# Antibody Fv variants against a Sutterellaceae rubredoxin

Target rubredoxin: MAQETIDRLLDRLNRERIGAETKMQCKVCWYVYDPKQGCEEFDIAPDTPFYDLPDFFTCPGCGNEKAGFIPLNSDEEPAQ

Starting Fv: VH: QITLKESGPTLVKPTQTLTLTCTFSGFSSDAQDYADSWIRQPPGKALEWLASILWKGKTKYNPSLKSRLTVTKDTSKNQVVLTMTNMDPVDTATYYCARLEDFPRGYWGQGTLVTVSS VL: DIQMTQSPSSLSTSVGDRVTITCRASQDIYNRLAWYQQKPGKAPKLLIYDASSLQSGVASRFSGSGSGTDFTFTISSLQPEDVATYFCQQTYSQDITFGQGTKLEIK

Folding the sequences together gives this model.
């Protein structure tokens, strides 16, 4: 129960950091997932947000897991 | 104790093929989620990335040098090998290997100077 | 590929001075930029990653800022041991590229 509540909070925080058009970069090989392009290798259509990718998604460049991607938020510092 | 060591010839004649080996020590045999790279630096000049090989074996090459480069990996020996064909005096540089485990950090070797001269 | 243009190419200044080095990317690289220090005969040492994050064990006089295409590296008060070449690296594209470097000397 407590772990599930924490997991839901973390997912919400990730969605708040990850917008529908937010690019995501693999931290190992630097492959960039672009929502506008999708990913043909995994049959992911264009305009698919990263948070909607299946859990089995792995980096096309190196096979790293989905959790190993970081958001590209070029001009944002956390608001005070 | 983690180390990377470049080995190979320090003097190569023009047109010859350079082969360099990077030997990794102190890493877990089950290591995952890393990339091994070769980077060179001509004396007094900028660093230039040459090639990378990812932990699952996929390779990436600097597009301007791709036709001259091959990188391979022997996991059983903990080695990554760079081959560069048709060496020229402008290829004189210090050659580094590096293992990137975390963005954008990791381990660098000490480098080896390769001189290409008649 | 992404070209990294660094300025100045060399700089000579005094101990205690503020040092500023800039790096420009040929396209938007978000905050994916690293700064390295390299002393003669040594491998590069990472100082700053993701434009402004200080690597563990690096002195607080080093800092970085910027996003998009324009980035700045600063040494707040130059120390004698800071004599080195400094360069940026974009960490956005798998085709890795570096700035040409800035040689920093003390007058």

The site spans the strand residues Q25, W30, Y31, V32, I70 and P71, together with loop residues at K23, K27 to C29, P60 to E65 and L72 to D75. Target residues carry no prefix. Binder residues carry H: (heavy chain) or L: (light chain) and are numbered sequentially along each chain.

None of these binders has been made or tested, so all structures and binding effects are predictions. Each candidate is built from the best design so far and compared with it.

## 1. H:F103->Y

Following H:F103->Y, predicted binding is essentially unaltered. The CDR-H3 phenylalanine rests on W30, whereas tyrosine lies against K27 and I70. H:D33 loses contact with V28, and L:Y92 its hydrogen bond to K23. Gains and losses may cancel, and the swap is not kept.

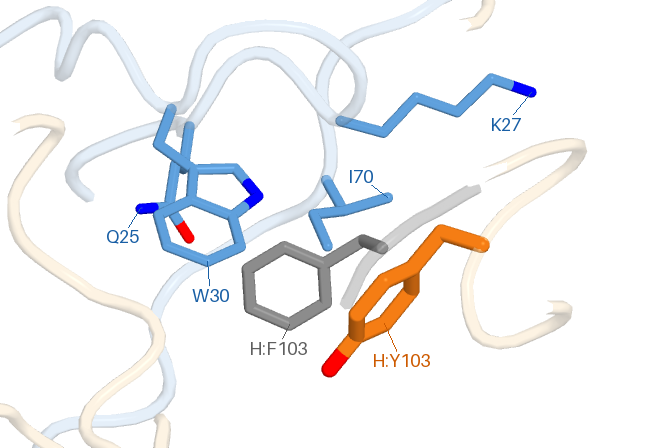
H:F103->Y, with the old side chain gray, the new one orange, and target residues Q25, K27, W30 and I70 blue. These views use one predicted model apiece and draw its polar contacts as dashes; the description keeps to bonds found in a majority of the models.

## 2. L:R32->Q

If L:R32->Q is made, the binder is expected to bind about equally well. The CDR-L1 arginine hydrogen-bonds to Q25 and touches L72. Glutamine bonds to K27 instead, but the Fv sits differently, so this does not show that it can do arginine's job. Arginine stays.

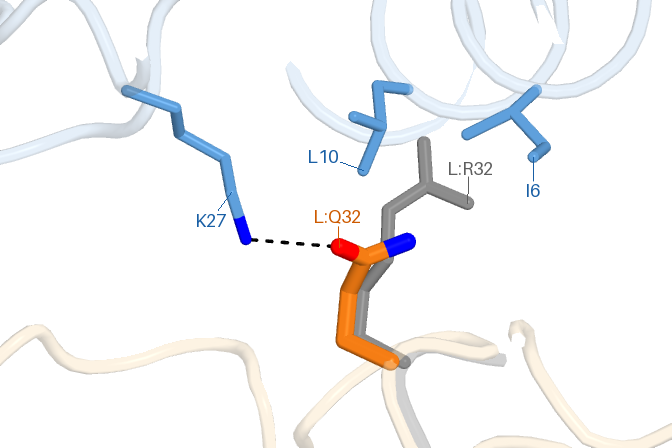
L:R32->Q near I6, L10 and K27, with the old binder laid onto the new pose.

## 3. L:D28->Q

In the modelling, L:D28->Q appears to be neutral. Neither side chain makes lasting contact from this CDR-L1 position, which may be why removing the charge matters little. The bond from L:Y92 to K23 drops out, and the swap is set aside.

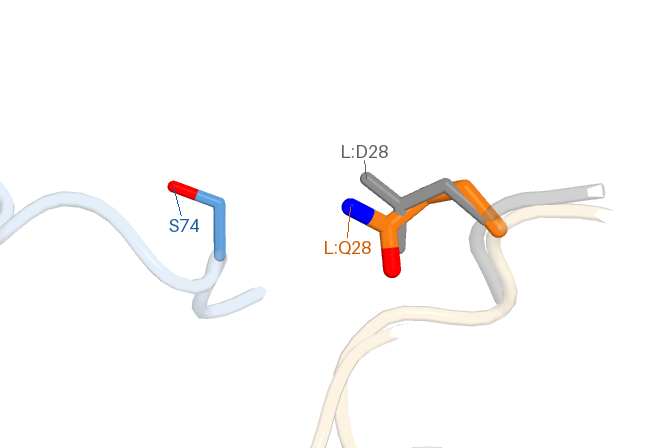
L:D28->Q with target residue S74.

## 4. L:Y30->R

Change: L:Y30->R. Predicted hold on the target: looser. The CDR-L1 tyrosine lies against K23, L72 and S74; with arginine, the Fv cannot be placed reliably. A flexible, charged side chain is probably a poor substitute for a ring beside the nonpolar L72. Tyrosine stays.

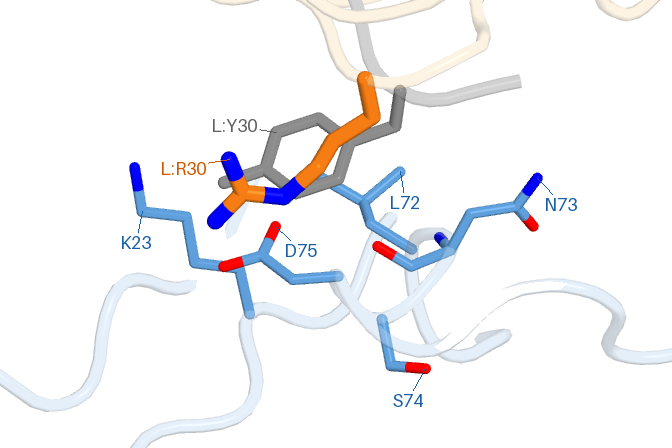
L:Y30->R with K23, L72, N73, S74 and D75.

## 5. L:T91->V

If you make L:T91->V, predicted binding stays put. This CDR-L3 residue hydrogen-bonds to Q25 through its backbone, which valine can also do. Its contact with W30 goes, as does the bond from L:Y92 to K23, while H:K58 gains a hydrogen bond to the G61 backbone. The swap is not kept.

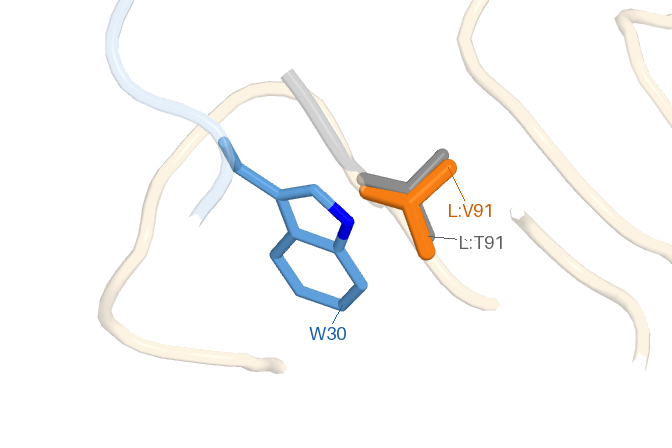
L:T91->V with target residue W30.

## 6. L:S52->G

The computed verdict on L:S52->G is unchanged binding. This CDR-L2 position holds no persistent contact as either residue, so the serine side chain seems to offer the target little. L:Y92 again loses its bond to K23, and the swap is dropped.

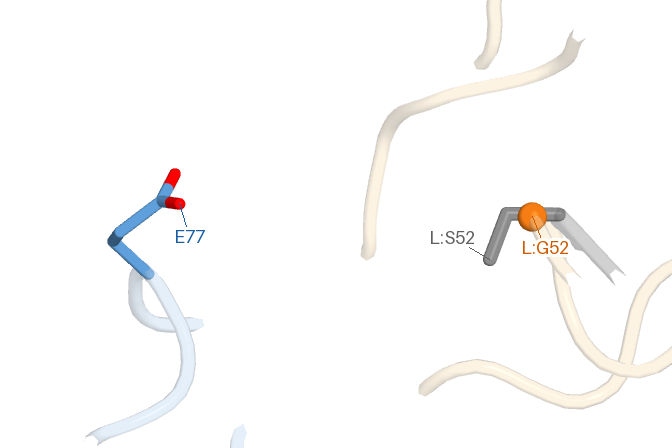
L:S52->G with target residue E77.

## 7. L:S93->H

Following L:S93->H, modelled binding is much the same. Serine in CDR-L3 only grazes W30, and the larger histidine does no more, so it is not adopted. The bond from L:Y92 to K23 disappears here too. Its loss in several neutral candidates suggests that it contributes little.

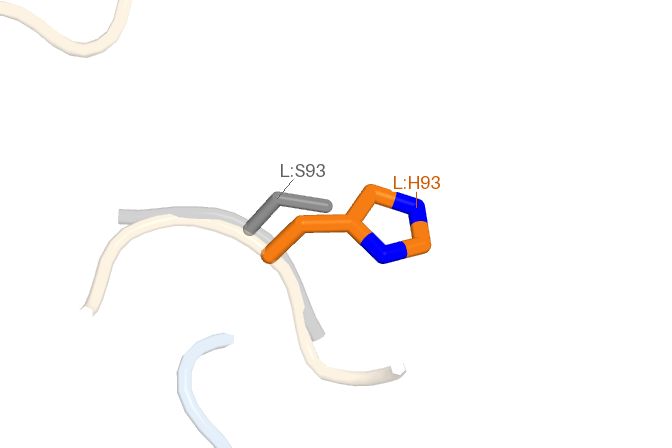
L:S93->H, with no target residue close enough to draw.

## 8. H:A35->W

If H:A35->W is made, the binder is predicted to bind about as well as before. The CDR-H1 alanine scarcely reaches V28, while tryptophan settles against C29 and W30. The contacts do not explain why the added packing brings no gain. The starting Fv remains the best design so far.

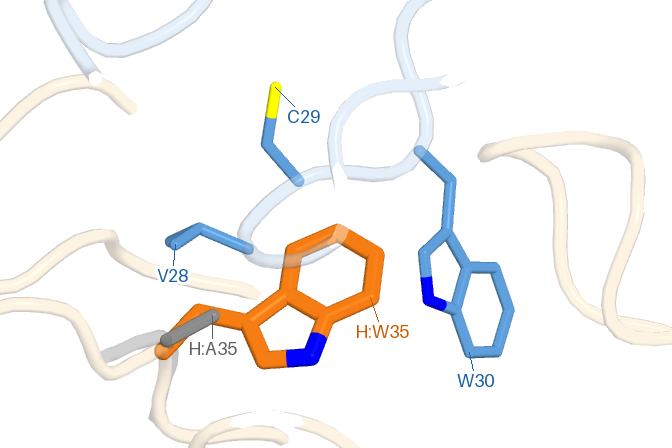
H:A35->W with V28, C29 and W30.

## 9. H:L54->Y

By prediction, H:L54->Y appears to boost binding. Both residues sit against C29 and C62 from CDR-H2, so the partners do not change. The broad, polarizable ring may cover these sulfur-containing residues better than branched leucine does. The swap is carried forward.

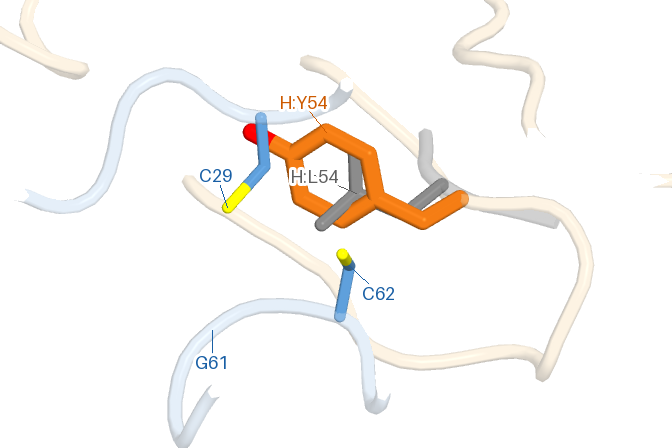
H:L54->Y with C29, G61 and C62.

## 10. H:K56->H

Change: H:K56->H. Computed hold on the target: looser. In the best design so far, this CDR-H2 lysine touches G63 and hydrogen-bonds to its backbone. Histidine meets C62 instead and makes no such bond, probably because it lacks lysine's reach. Lysine stays.

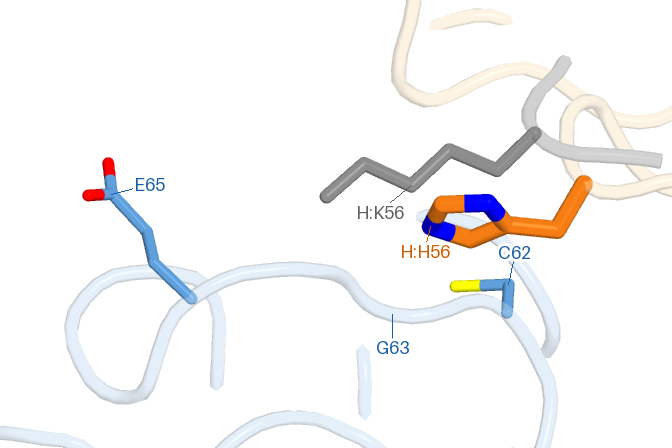
H:K56->H with C62, G63 and E65.

## 11. L:R32->N

If you make L:R32->N, predicted binding goes down sharply. Arginine lies along Q25 and L72 and hydrogen-bonds to Q25 and the P71 backbone. With asparagine, no dependable arrangement of the complex emerges. It is likely too short to bridge these two stretches of the target, and the swap is rejected.

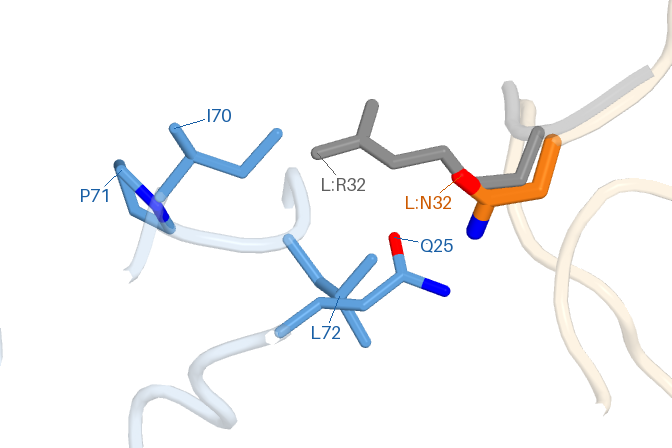
L:R32->N with Q25, I70, P71 and L72.

## 12. L:T91->Y

The predicted verdict on L:T91->Y is improved binding. Tyrosine keeps both the backbone hydrogen bond to Q25 and the contact with W30, where its ring plausibly offers more surface than threonine or valine. Elsewhere, H:D33 now touches K27 and forms a salt bridge with it, and H:Y54 reaches V28, which may also help. The swap is carried forward alongside H:Y54.

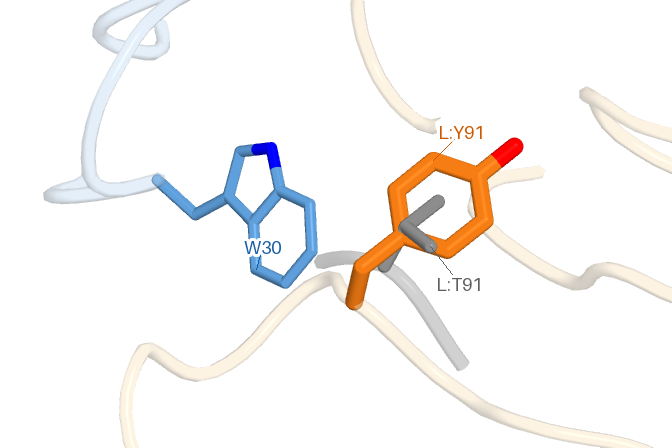
L:T91->Y with target residue W30.

## 13. L:Y30->T

Following L:Y30->T, computed binding is greatly reduced. Tyrosine covers K23 and L72, whereas threonine only brushes L72. Although L:R32 gains packing against Q25, CDR-L3 loosens: L:Y92 leaves V32, and L:Q94 loses both W30 and its hydrogen bond to the C29 backbone. The ring may therefore help seat the neighbouring loop, and it stays.

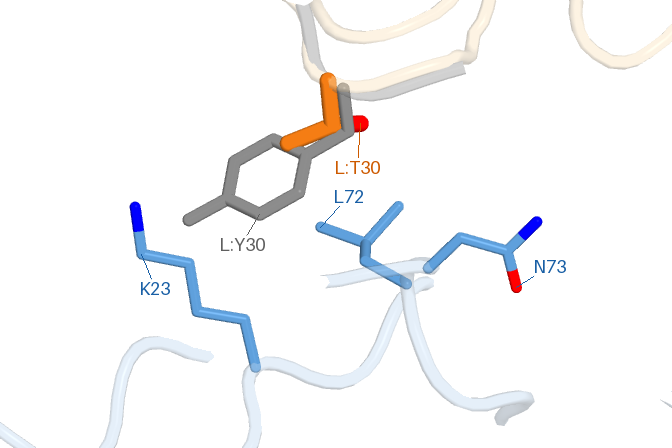
L:Y30->T with K23, L72 and N73.

## 14. H:L100->S

If H:L100->S is made, the binder is expected to bind better. The CDR-H3 leucine touches W30, while serine has no regular contact with the target. Nearby, however, H:F103 gains contact with C26 and a backbone-to-backbone hydrogen bond with K27. The smaller residue may let the loop settle closer.

That apparently outweighs the changes at H:D33, which loses its salt bridge, parts from K27 and V28, and ends up near the likewise negative E65. The swap is carried forward with H:Y54 and L:Y91.

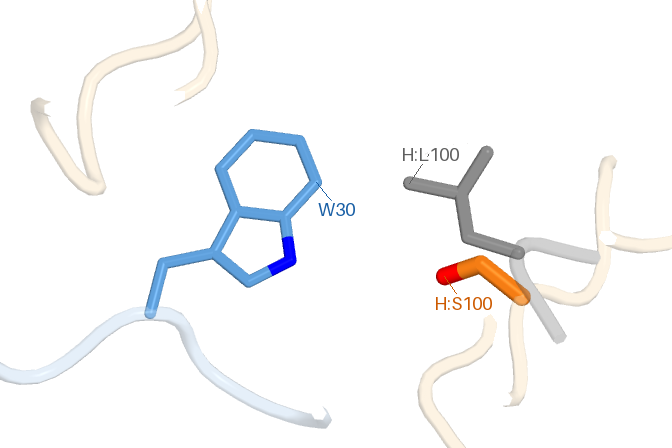
H:L100->S with target residue W30.

## 15. L:R32->L

In the modelling, L:R32->L appears to compromise binding severely. Leucine still touches L72 but cannot make arginine's hydrogen bonds to Q25 and the backbones of I70 and P71. H:F103 also comes away from Q25 and C26. H:D33 trades its closeness to E65 for the K27 salt bridge and H:Y54 reaches V28, yet these do not compensate. Polar bonding seems to be what this position supplies, and arginine stays.

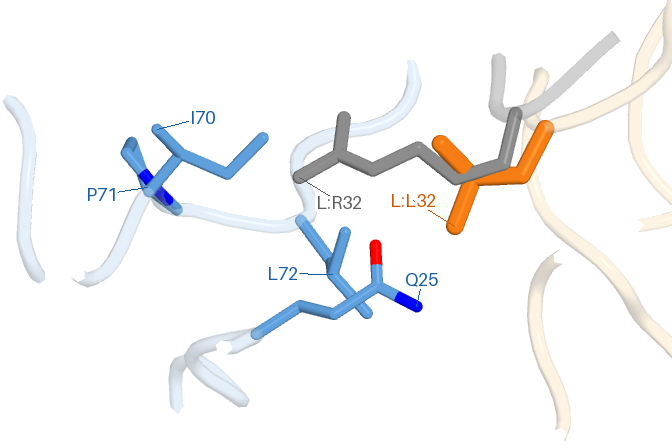
L:R32->L with Q25, I70, P71 and L72.

## 16. L:Y91->V

Change: L:Y91->V. Predicted hold on the target: looser. Valine retains the backbone bond to Q25 and touches W30, but H:F103 loses Q25 and C26. A hydrogen bond from H:K56 to the G63 backbone and the departure of H:D33 from E65 do not make up the difference. Since valine only matches threonine in candidate 5, tyrosine's advantage likely comes from its large ring. Tyrosine stays.

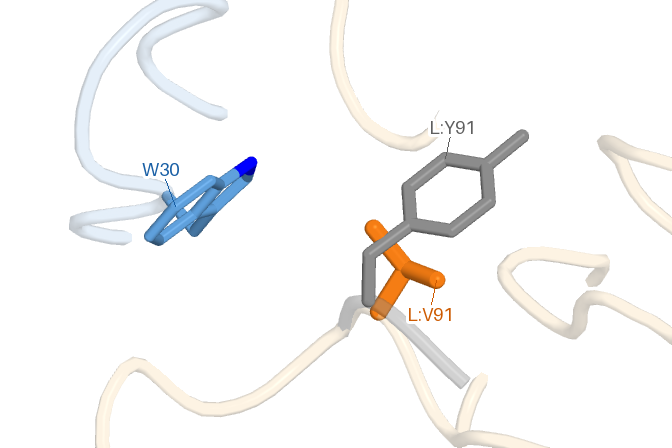
L:Y91->V with target residue W30.

## 17. L:Y30->S

If you make L:Y30->S, modelled binding falls steeply. Serine exchanges the contact with L72 for a hydrogen bond to the N73 backbone. H:F103 loses its backbone bond with K27, and L:R32 its bond to I70. H:D33 leaves E65 to pair with K27 and H:W55 meets V28, but these gains apparently cannot replace a ring on L72. The swap is rejected.

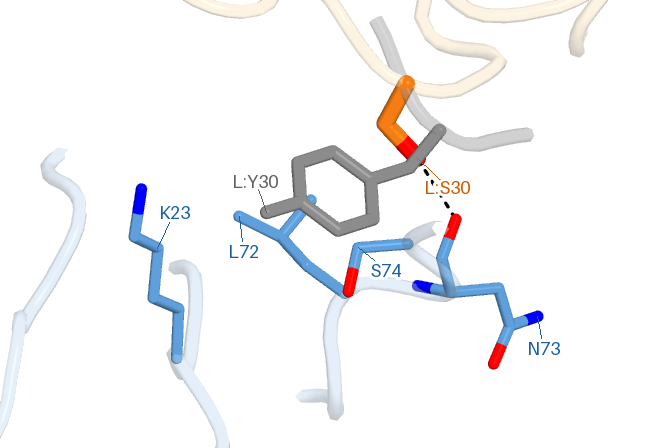
L:Y30->S with K23, L72, N73 and S74.

## The resulting design

The best design overall carries H:L54->Y + L:T91->Y + H:L100->S. It is predicted to bind far better than the starting Fv, with moderate confidence in the modelled interface.

Final Fv: VH: QITLKESGPTLVKPTQTLTLTCTFSGFSSDAQDYADSWIRQPPGKALEWLASIYWKGKTKYNPSLKSRLTVTKDTSKNQVVLTMTNMDPVDTATYYCARSEDFPRGYWGQGTLVTVSS VL: DIQMTQSPSSLSTSVGDRVTITCRASQDIYNRLAWYQQKPGKAPKLLIYDASSLQSGVASRFSGSGSGTDFTFTISSLQPEDVATYFCQQYYSQDITFGQGTKLEIK

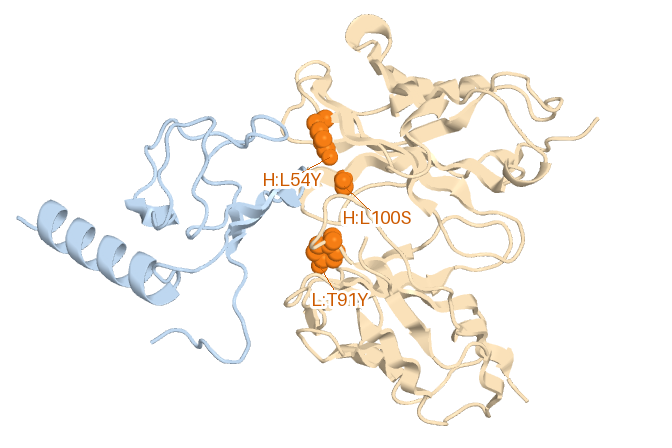
The whole final complex, with the target pale blue, the binder pale orange, and side chains that differ from the start as orange spheres.

## What this target wants

The predictions favor tyrosine rings at H:54 against C29 and C62, at L:91 against W30, and at L:30 against L72. They also favor a long hydrogen-bond donor at L:32, where arginine links Q25 to the backbones of I70 and P71. At H:100, serine is preferred to leucine, possibly because it lets H:F103 lie along Q25 to K27.

L:Y92, L:Q94 and L:I96 complete the surface around Q25 and W30, H:K58 bonds to the P60 backbone, and the framework residue L:S67 bonds to D75. No candidate varies these, so their preferences are unknown.

The predictions argue most strongly against serine or threonine at L:30 and asparagine or leucine at L:32. They also disfavor arginine at L:30, histidine at H:56, and valine in place of tyrosine at L:91. Bulk alone is not enough, as tryptophan at H:35 shows, and the salt bridge from H:D33 to K27 does not appear worth gaining at the expense of L:Y30 or L:R32.